# Residue replacements in a minibinder against a bacterial GIY-YIG protein

The starting design is a 91-residue minibinder that lays a helix and three strands against its target, a bacterial GIY-YIG domain-containing protein.

Target sequence: MVNDMAQEEIVTVIGSSGQKYEFAVFRWGQAFNPVGGVYLVLRKRIGIISTHDILYIGQTGDLSERFDDHHKQGCFDRNARTHIGVRVENLEAARLAIERDRLGNYKTACNF

Starting binder sequence: MKTKEEAAEEMLKKIEKKIEEIAEEKGVEPLTEEQRKEIREVIVEAIAQGPPNFLISVPTFRGIVNFMVQTSEEGGNYSGTVAMDFHPKNQ

Backbone model:
């Protein structure tokens, strides 16, 4: 279960199917419960409007351990990541389907 | 064939149109000139340098309007798509 007290906002990402997926956004370094989820690594910039660059789209069976020694950590750091978006989903098939829907036609800085 | 600036302007017009579509129902105000300028600049930057997928969050009196923006380039021709979602303040 994610700690709602530290949640900064909700963002919506739309998959190639047209399906909308809401992600709860937290600062990088947030501790998560050991639950499965789909996640976004984000660079947020604040101005008159705000933007979130989507640096990486992934899934994991355990959010609590995924971000400590991530295999793409160097890419996240080089791209000035600031936040993590998470969507809890404990069913692996559902997580993979969501990830596939998001990655189908879209390019991120760190997924390759 | 569209230039980077023409594509950005077209995408800004899409954003404005989408805000108009929810203005009456949700009470969302139009973009200010400063917001339009910054959105245009962000889209031009994304077209020029990446990333091709990013989110724009526009604060309004009624909540946050979230846009998912996708840009693409093929042979010097620039284009993009915009989708919208609205997150109301808690009521």
């Amino acid at each position: 279960m994610v700690n709602d007290m530290a949640q900064e906002e909700i963002v919506t990402v739309i998959g190639s199917s047209g399906q909308k997926y809401e992600f709860a956004v937290f600062r990088w370094g947030q501790a998560f419960n050991p639950v499965g989820g789909v996640y976004l690594v984000l660079r947020k910039r604040i101005g008159i409007i705000s933007t979130h660059d989507i640096l990486y789209i992934g899934q994991t069976g355990d959010l609590s351990e995924r971000f400590d020694d991530h295999h793409k950590q160097g890419c996240f750091d080089r791209n000035a990541r600031t936040h993590i978006g998470v969507r809890v989903e404990n069913l692996e098939a559902a997580r993979l389907a969501i990830e596939r829907d998001r990655l189908g036609n879209y390019k991120t800085a760190c997924n390759f | 064939m569209k230039t980077k600036e023409e594509a950005a302007e077209e995408m800004l017009k899409k954003i404005e149109k989408k805000i108009e579509e929810i203005a009456e129902e949700k009470g969302v105000e139009p973009l200010t000139e400063e917001q339009r300028k910054e959105i245009r600049e962000v889209i031009v930057e994304a077209i020029a340098q990446g990333p091709p997928n990013f989110l724009i969050s526009v604060p309004t009196f009624r909540g946050i309007v979230n846009f998912m923006v996708q840009t693409s380039e093929e042979g010097g021709n620039y284009s993009g798509t915009v989708a919208m979602d609205f997150h109301p303040k808690n009521q």

The binder's second helix cradles target Ile48 and Ile49, while its first strand pairs with the backbone of target Ser50 and His52. Its second and third strands cover the target from Ile10 to Ile14 and reach target Lys20. All structures and outcomes here are computed, and none has been confirmed by experiment.

Mutant 1. The starting binder receives leucine in place of Glu34, threonine in place of Glu38, serine in place of Leu55 and glutamate in place of Asp85. Both original glutamates touch target Ile48, Leu55 rests on target Val11, His52 and Ile54, and Asp85 forms a salt bridge with target Lys20. The modelled interface deteriorates sharply. Gone are the packing of Leu55, the salt bridge and Glu38's hydrogen bonds to the target backbone, so no single replacement can be blamed.

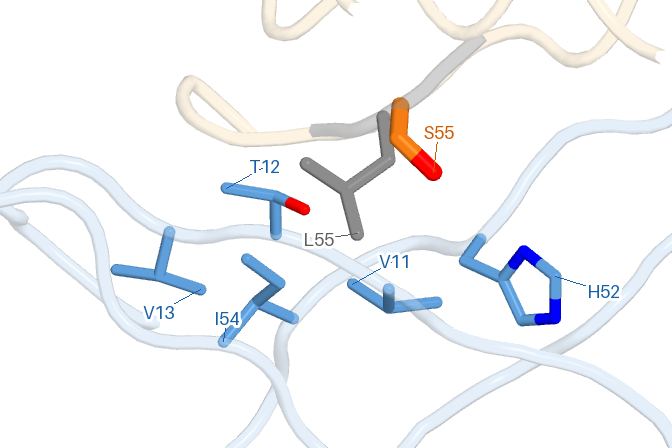
Serine in place of Leu55 near target Val11, His52 and Ile54, with the old side chain gray, the new one orange and target residues blue. Dashes in these pictures mark polar contacts in a single prediction; some don't hold up in repeat predictions, and the text doesn't count them.

Mutant 2. Lysine goes in place of Val42, a second-helix residue lying against target Thr51. The ranking is essentially unchanged, and the starting design remains the running best. Lysine keeps the contact, probably through its hydrocarbon stem, and its charge sits near target Arg45 at no evident net cost.

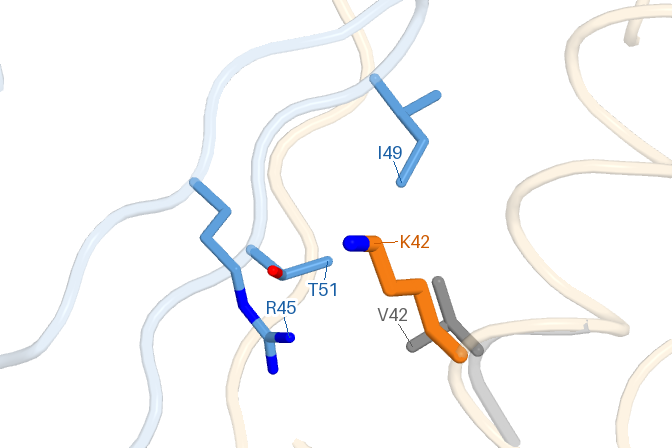
Lysine in place of Val42, with target Arg45, Ile49 and Thr51.

Mutant 3. The same helix takes leucine in place of Ile39, which touches target Ile49. The result is a large predicted loss. Leucine still reaches that residue, but binder Glu38 loses its hydrogen bond to the Ile49 backbone. Moving a side-chain branch may be enough to disturb a close fit.

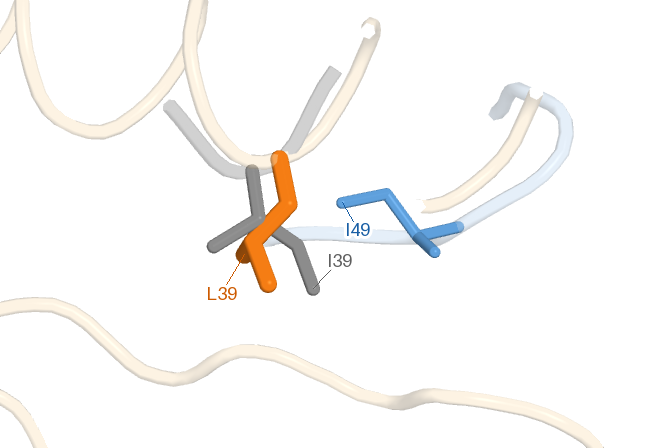
Leucine in place of Ile39, beside target Ile49.

Mutant 4. Threonine in place of Leu55 alters the first strand where it meets target Val11, His52 and Ile54. This mutant ranks lower. Threonine preserves the backbone pairing and adds a hydrogen bond to target His52, but gives up leucine's packing. A small polar group seems a poor substitute on this largely hydrophobic patch.

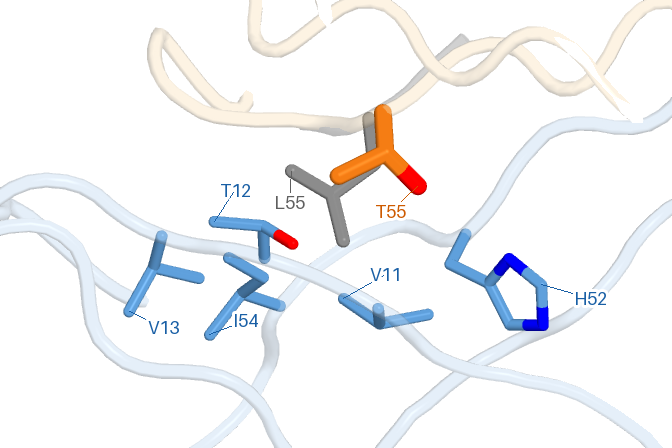
Threonine in place of Leu55, facing target Val11, His52 and Ile54.

Mutant 5. The binder takes leucine in place of Asn53, phenylalanine in place of Ile56, tyrosine in place of Gln70 and glutamine in place of Asp85. Beforehand, Asn53 contacts target Tyr106 and Lys107, Ile56 touches target Ile49, Gln70 grazes target Tyr106, and Asp85 engages target Thr12 and Lys20. The combination is computed to be unfavorable. Leu53 pairs with target Ile54, Phe56 reaches target Thr51, and Tyr70 bonds to the target backbone. However, target Lys20 loses its salt bridge and its hydrogen bond to binder Met84, which may help outweigh those additions.

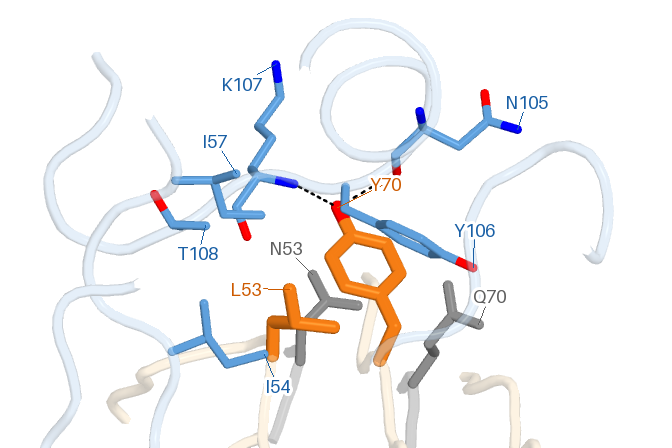
Leucine in place of Asn53 and tyrosine in place of Gln70, near target Ile54, Asn105, Tyr106 and Lys107.

Mutant 6. Phenylalanine in place of Ile39 puts a ring where the helix meets target Ile49. The design ranks far lower. The ring keeps that contact, but binder Val58 loses touch with Ile49, and binder Glu38 again drops a hydrogen bond. As with leucine, shape appears to matter beyond hydrophobicity.

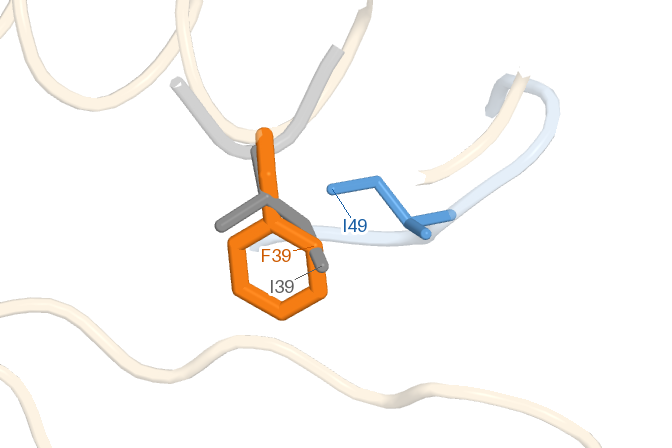
Phenylalanine in place of Ile39, beside target Ile49.

Mutant 7. The first strand receives asparagine in place of Ile56, another neighbor of target Ile49. The predicted loss is large. The binder can no longer be placed reliably, so there are no new contacts to interpret. One possibility is that asparagine, being polar and less suited to strands, unsettles the binder's sheet.

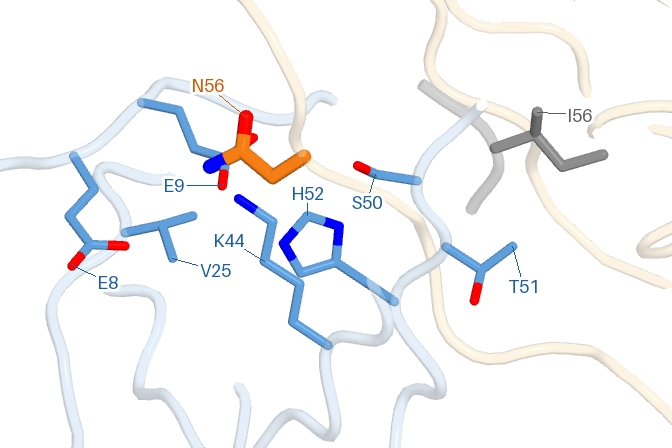
Asparagine in place of Ile56, overlaid on the earlier design's pose, with target Ser50, Thr51 and His52 among the residues drawn.

Mutant 8. Leucine goes in place of Asn66, which hydrogen-bonds from the second strand to the backbone of target Thr12. The modelled interface improves, making this the running best. Leu66 settles against target Val11 and Thr12, and binder Asn53 gains backbone pairing with target Ile54. Covering this surface with a nonpolar group is probably worth more than the old hydrogen bond.

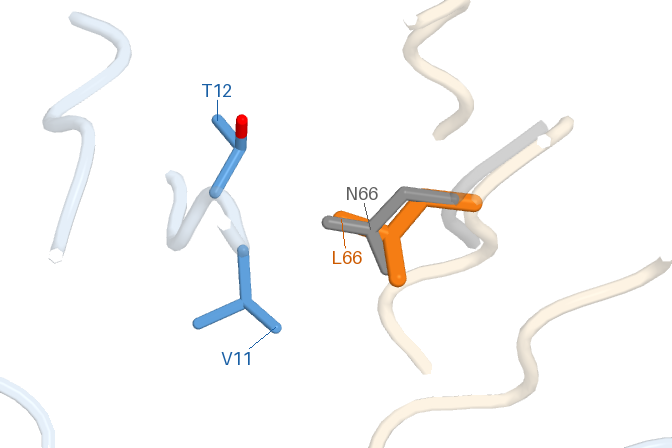
Leucine in place of Asn66, with target Val11 and Thr12.

Mutant 9. With Leu66 retained, the binder takes isoleucine in place of Asn53, which touches target Tyr106 and bonds to the backbone of target Ile54 and Lys107. This brings a predicted gain and is carried forward. Ile53 gives up the Lys107 bond but keeps the strand pairing and nestles among target Ile54, Tyr106 and Thr108. The site appears to favor hydrophobic bulk; the leucine in mutant 5 may have been masked by its companions.

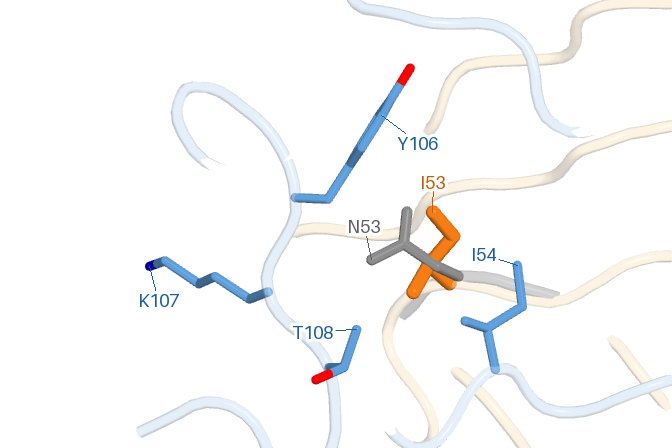
Isoleucine in place of Asn53, among target Ile54, Tyr106, Lys107 and Thr108.

Mutant 10. Arginine in place of Ala83 lengthens a third-strand residue that touches target Ile14. The computed effect is neutral, so the running best stands. Arginine adds hydrogen bonds to target Tyr106 and the backbone of target Gly15, perhaps only repaying the cost of ordering a flexible side chain.

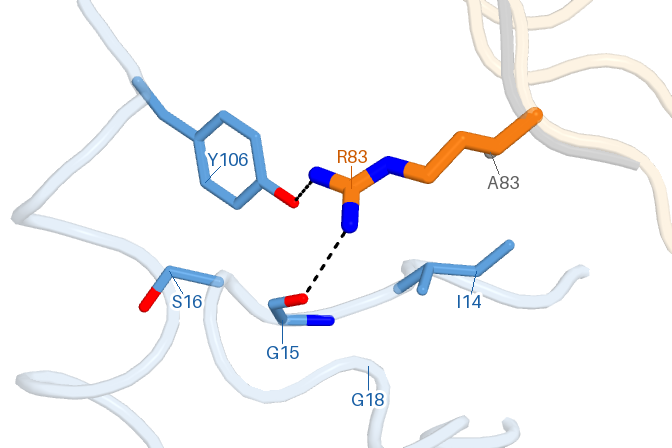
Arginine in place of Ala83, near target Ile14, Gly15 and Tyr106.

Mutant 11. This design has methionine in place of Pro51, leucine in place of Ile53, arginine in place of Ala83 and threonine in place of His87. On the target, the old residues respectively touch Asp53, the site around Ile54, Ile14, and the stretch from Ile10 to Thr12. It ranks higher, and all four replacements enter the running best. From its loop, Met51 extends to target Leu55 and Asn79. Leu53 keeps its predecessor's partners, Arg83 bonds to target Gly15, and Thr87 makes no lasting contact. Methionine's reach is a plausible contributor, but is never tested alone.

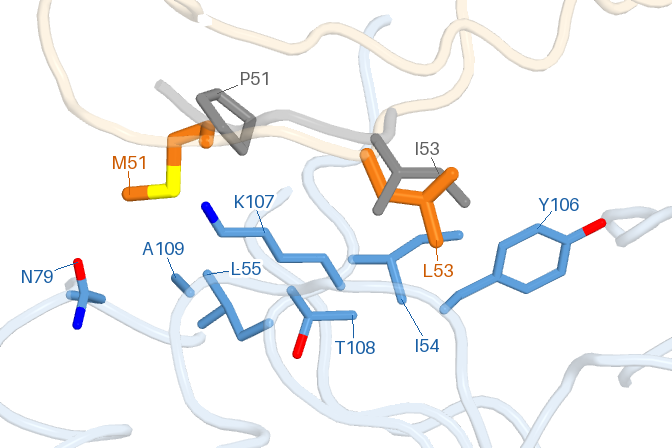
Leucine in place of Ile53 and methionine in place of Pro51, with target Ile54, Leu55, Asn79 and Tyr106.

Mutant 12. Histidine goes in place of Ser57, whose backbone pairs with target Ser50. The modelled interface deteriorates. The pairing survives and the ring meets target Ser50 and His52, but binder Gln35, Phe54 and Leu66 each lose some packing. The extra bulk may shift how the binder sits.

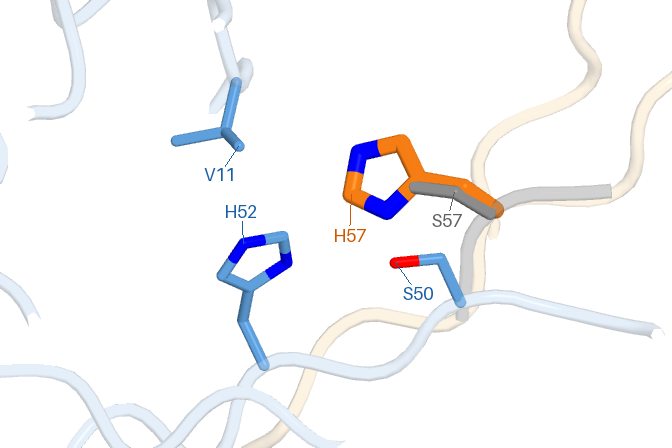
Histidine in place of Ser57, near target Val11, Ser50 and His52.

Mutant 13. The binder receives histidine in place of Gln35, leucine in place of Phe54, phenylalanine in place of Leu55 and aspartate in place of Met68. Their former target partners are, in order, Ile48; Thr51 and Asp53; Val11, His52 and Ile54; and Val13, Ile14 and Tyr106. The set is computed to be strongly unfavorable. Although Phe55 reaches further and Asp68 forms a salt bridge with target Arg102, Leu54 hardly meets the target. Lost packing and a charge on a hydrophobic patch are both plausible causes.

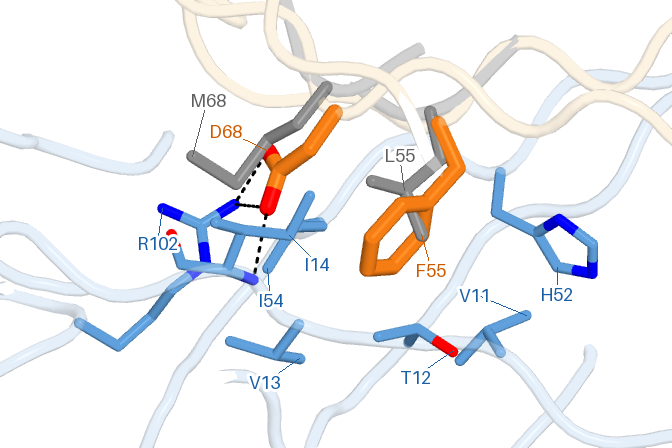
Phenylalanine in place of Leu55 and aspartate in place of Met68, with target Val11, Ile14, Ile54 and Arg102.

Mutant 14. Valine goes in place of Glu34, a helix residue that now only brushes target Ile48. The ranking holds steady, and the replacement is not kept. Valine contacts Ile48 while binder Gln35 lets go of it, which suggests an even exchange.

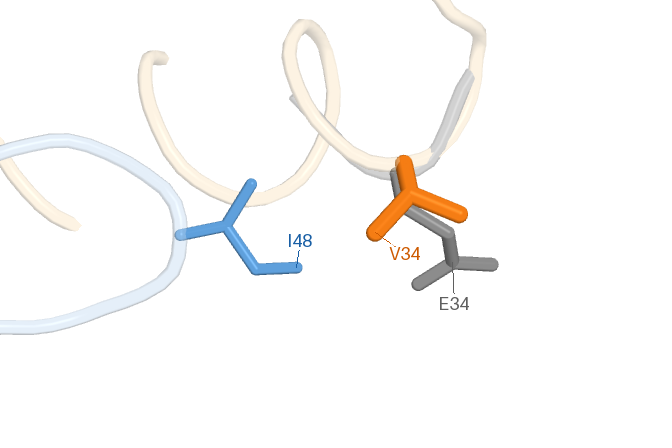
Valine in place of Glu34, beside target Ile48.

Mutant 15. The replacements are serine in place of Glu34, alanine in place of Phe54, arginine in place of Met68 and glutamine in place of Arg83. Glu34 skims target Ile48, Phe54 covers target Thr51 and Asp53, and both Met68 and Arg83 touch target Ile14. A large predicted loss follows. Ser34, Ala54 and Gln83 make only glancing contact, while Arg68 bonds to target Tyr106 but leaves target Val13. Thinner packing at several sites is the likely cause.

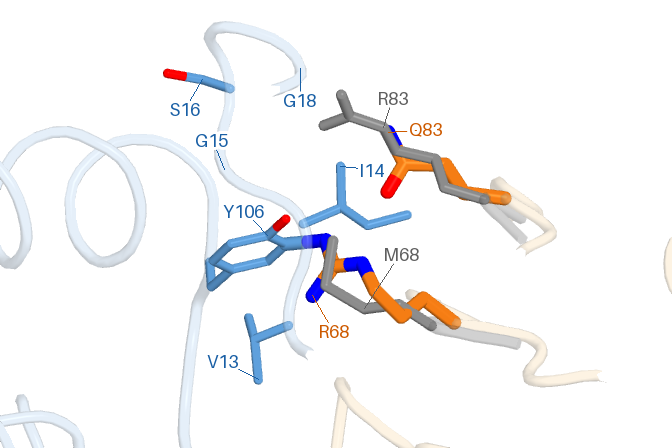
Arginine in place of Met68 and glutamine in place of Arg83, near target Val13, Ile14, Gly15 and Tyr106.

Mutant 16. Glutamine in place of Phe54 changes the first-strand residue lying over target Thr51 and Asp53. The mutant ranks lower. A hydrogen bond to Asp53 takes the place of the ring's packing. Broad aromatic coverage seems more useful here, consistent with the mutants carrying leucine or alanine at this position.

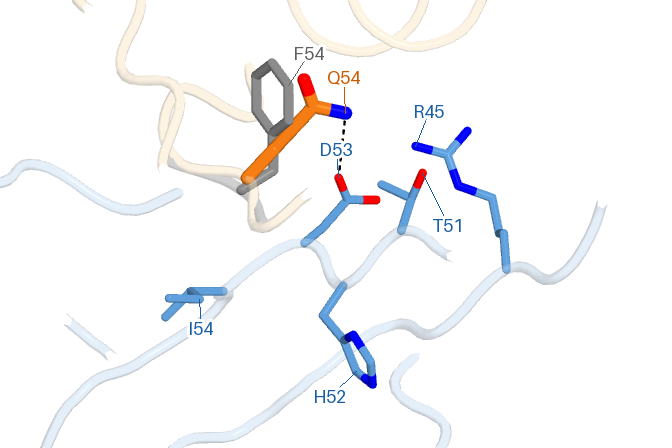
Glutamine in place of Phe54, with target Thr51, His52 and Asp53.

The best design overall is mutant 11, which ranks far higher than the start and has a confidently predicted interface. It differs from the starting binder by carrying Met51, Leu53, Leu66, Arg83 and Thr87.

Final binder sequence: MKTKEEAAEEMLKKIEKKIEEIAEEKGVEPLTEEQRKEIREVIVEAIAQGMPLFLISVPTFRGIVLFMVQTSEEGGNYSGTVRMDFTPKNQ

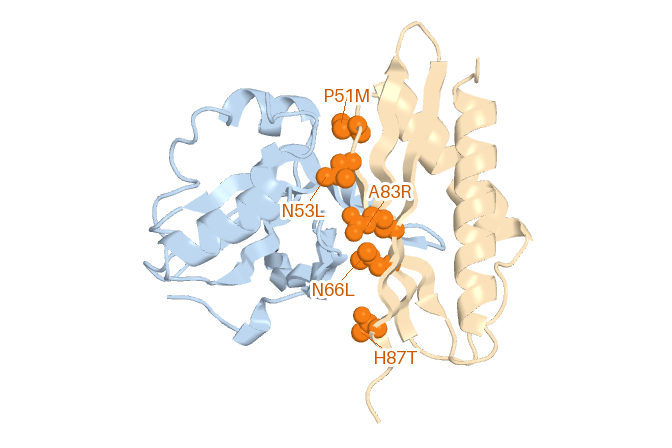
The whole final complex, with the target pale blue, the binder pale orange and side chains that differ from the start as orange spheres.

Against this target, the predictions favor a strand that pairs with target Ser50, His52 and Ile54 through binder positions 57, 55 and 53. Along that binder strand they prefer a branched hydrophobic residue at 53, phenylalanine at 54, leucine at 55, isoleucine at 56 and a small serine over histidine at 57. They also favor leucine at binder position 66, over target Val11, and specifically isoleucine at binder position 39, against target Ile49.

The best model also uses binder Glu38 for hydrogen bonds to the target backbone, Asp85 for a salt bridge, and Met51 and Met68 for packing, though these positions change only in combinations. Binder positions 34, 42 and 83 tolerate the single replacements tried. The predictions argue against polar residues at binder positions 54 to 56, against reshaping position 39, and against assuming that an extra hydrogen bond will repay lost packing.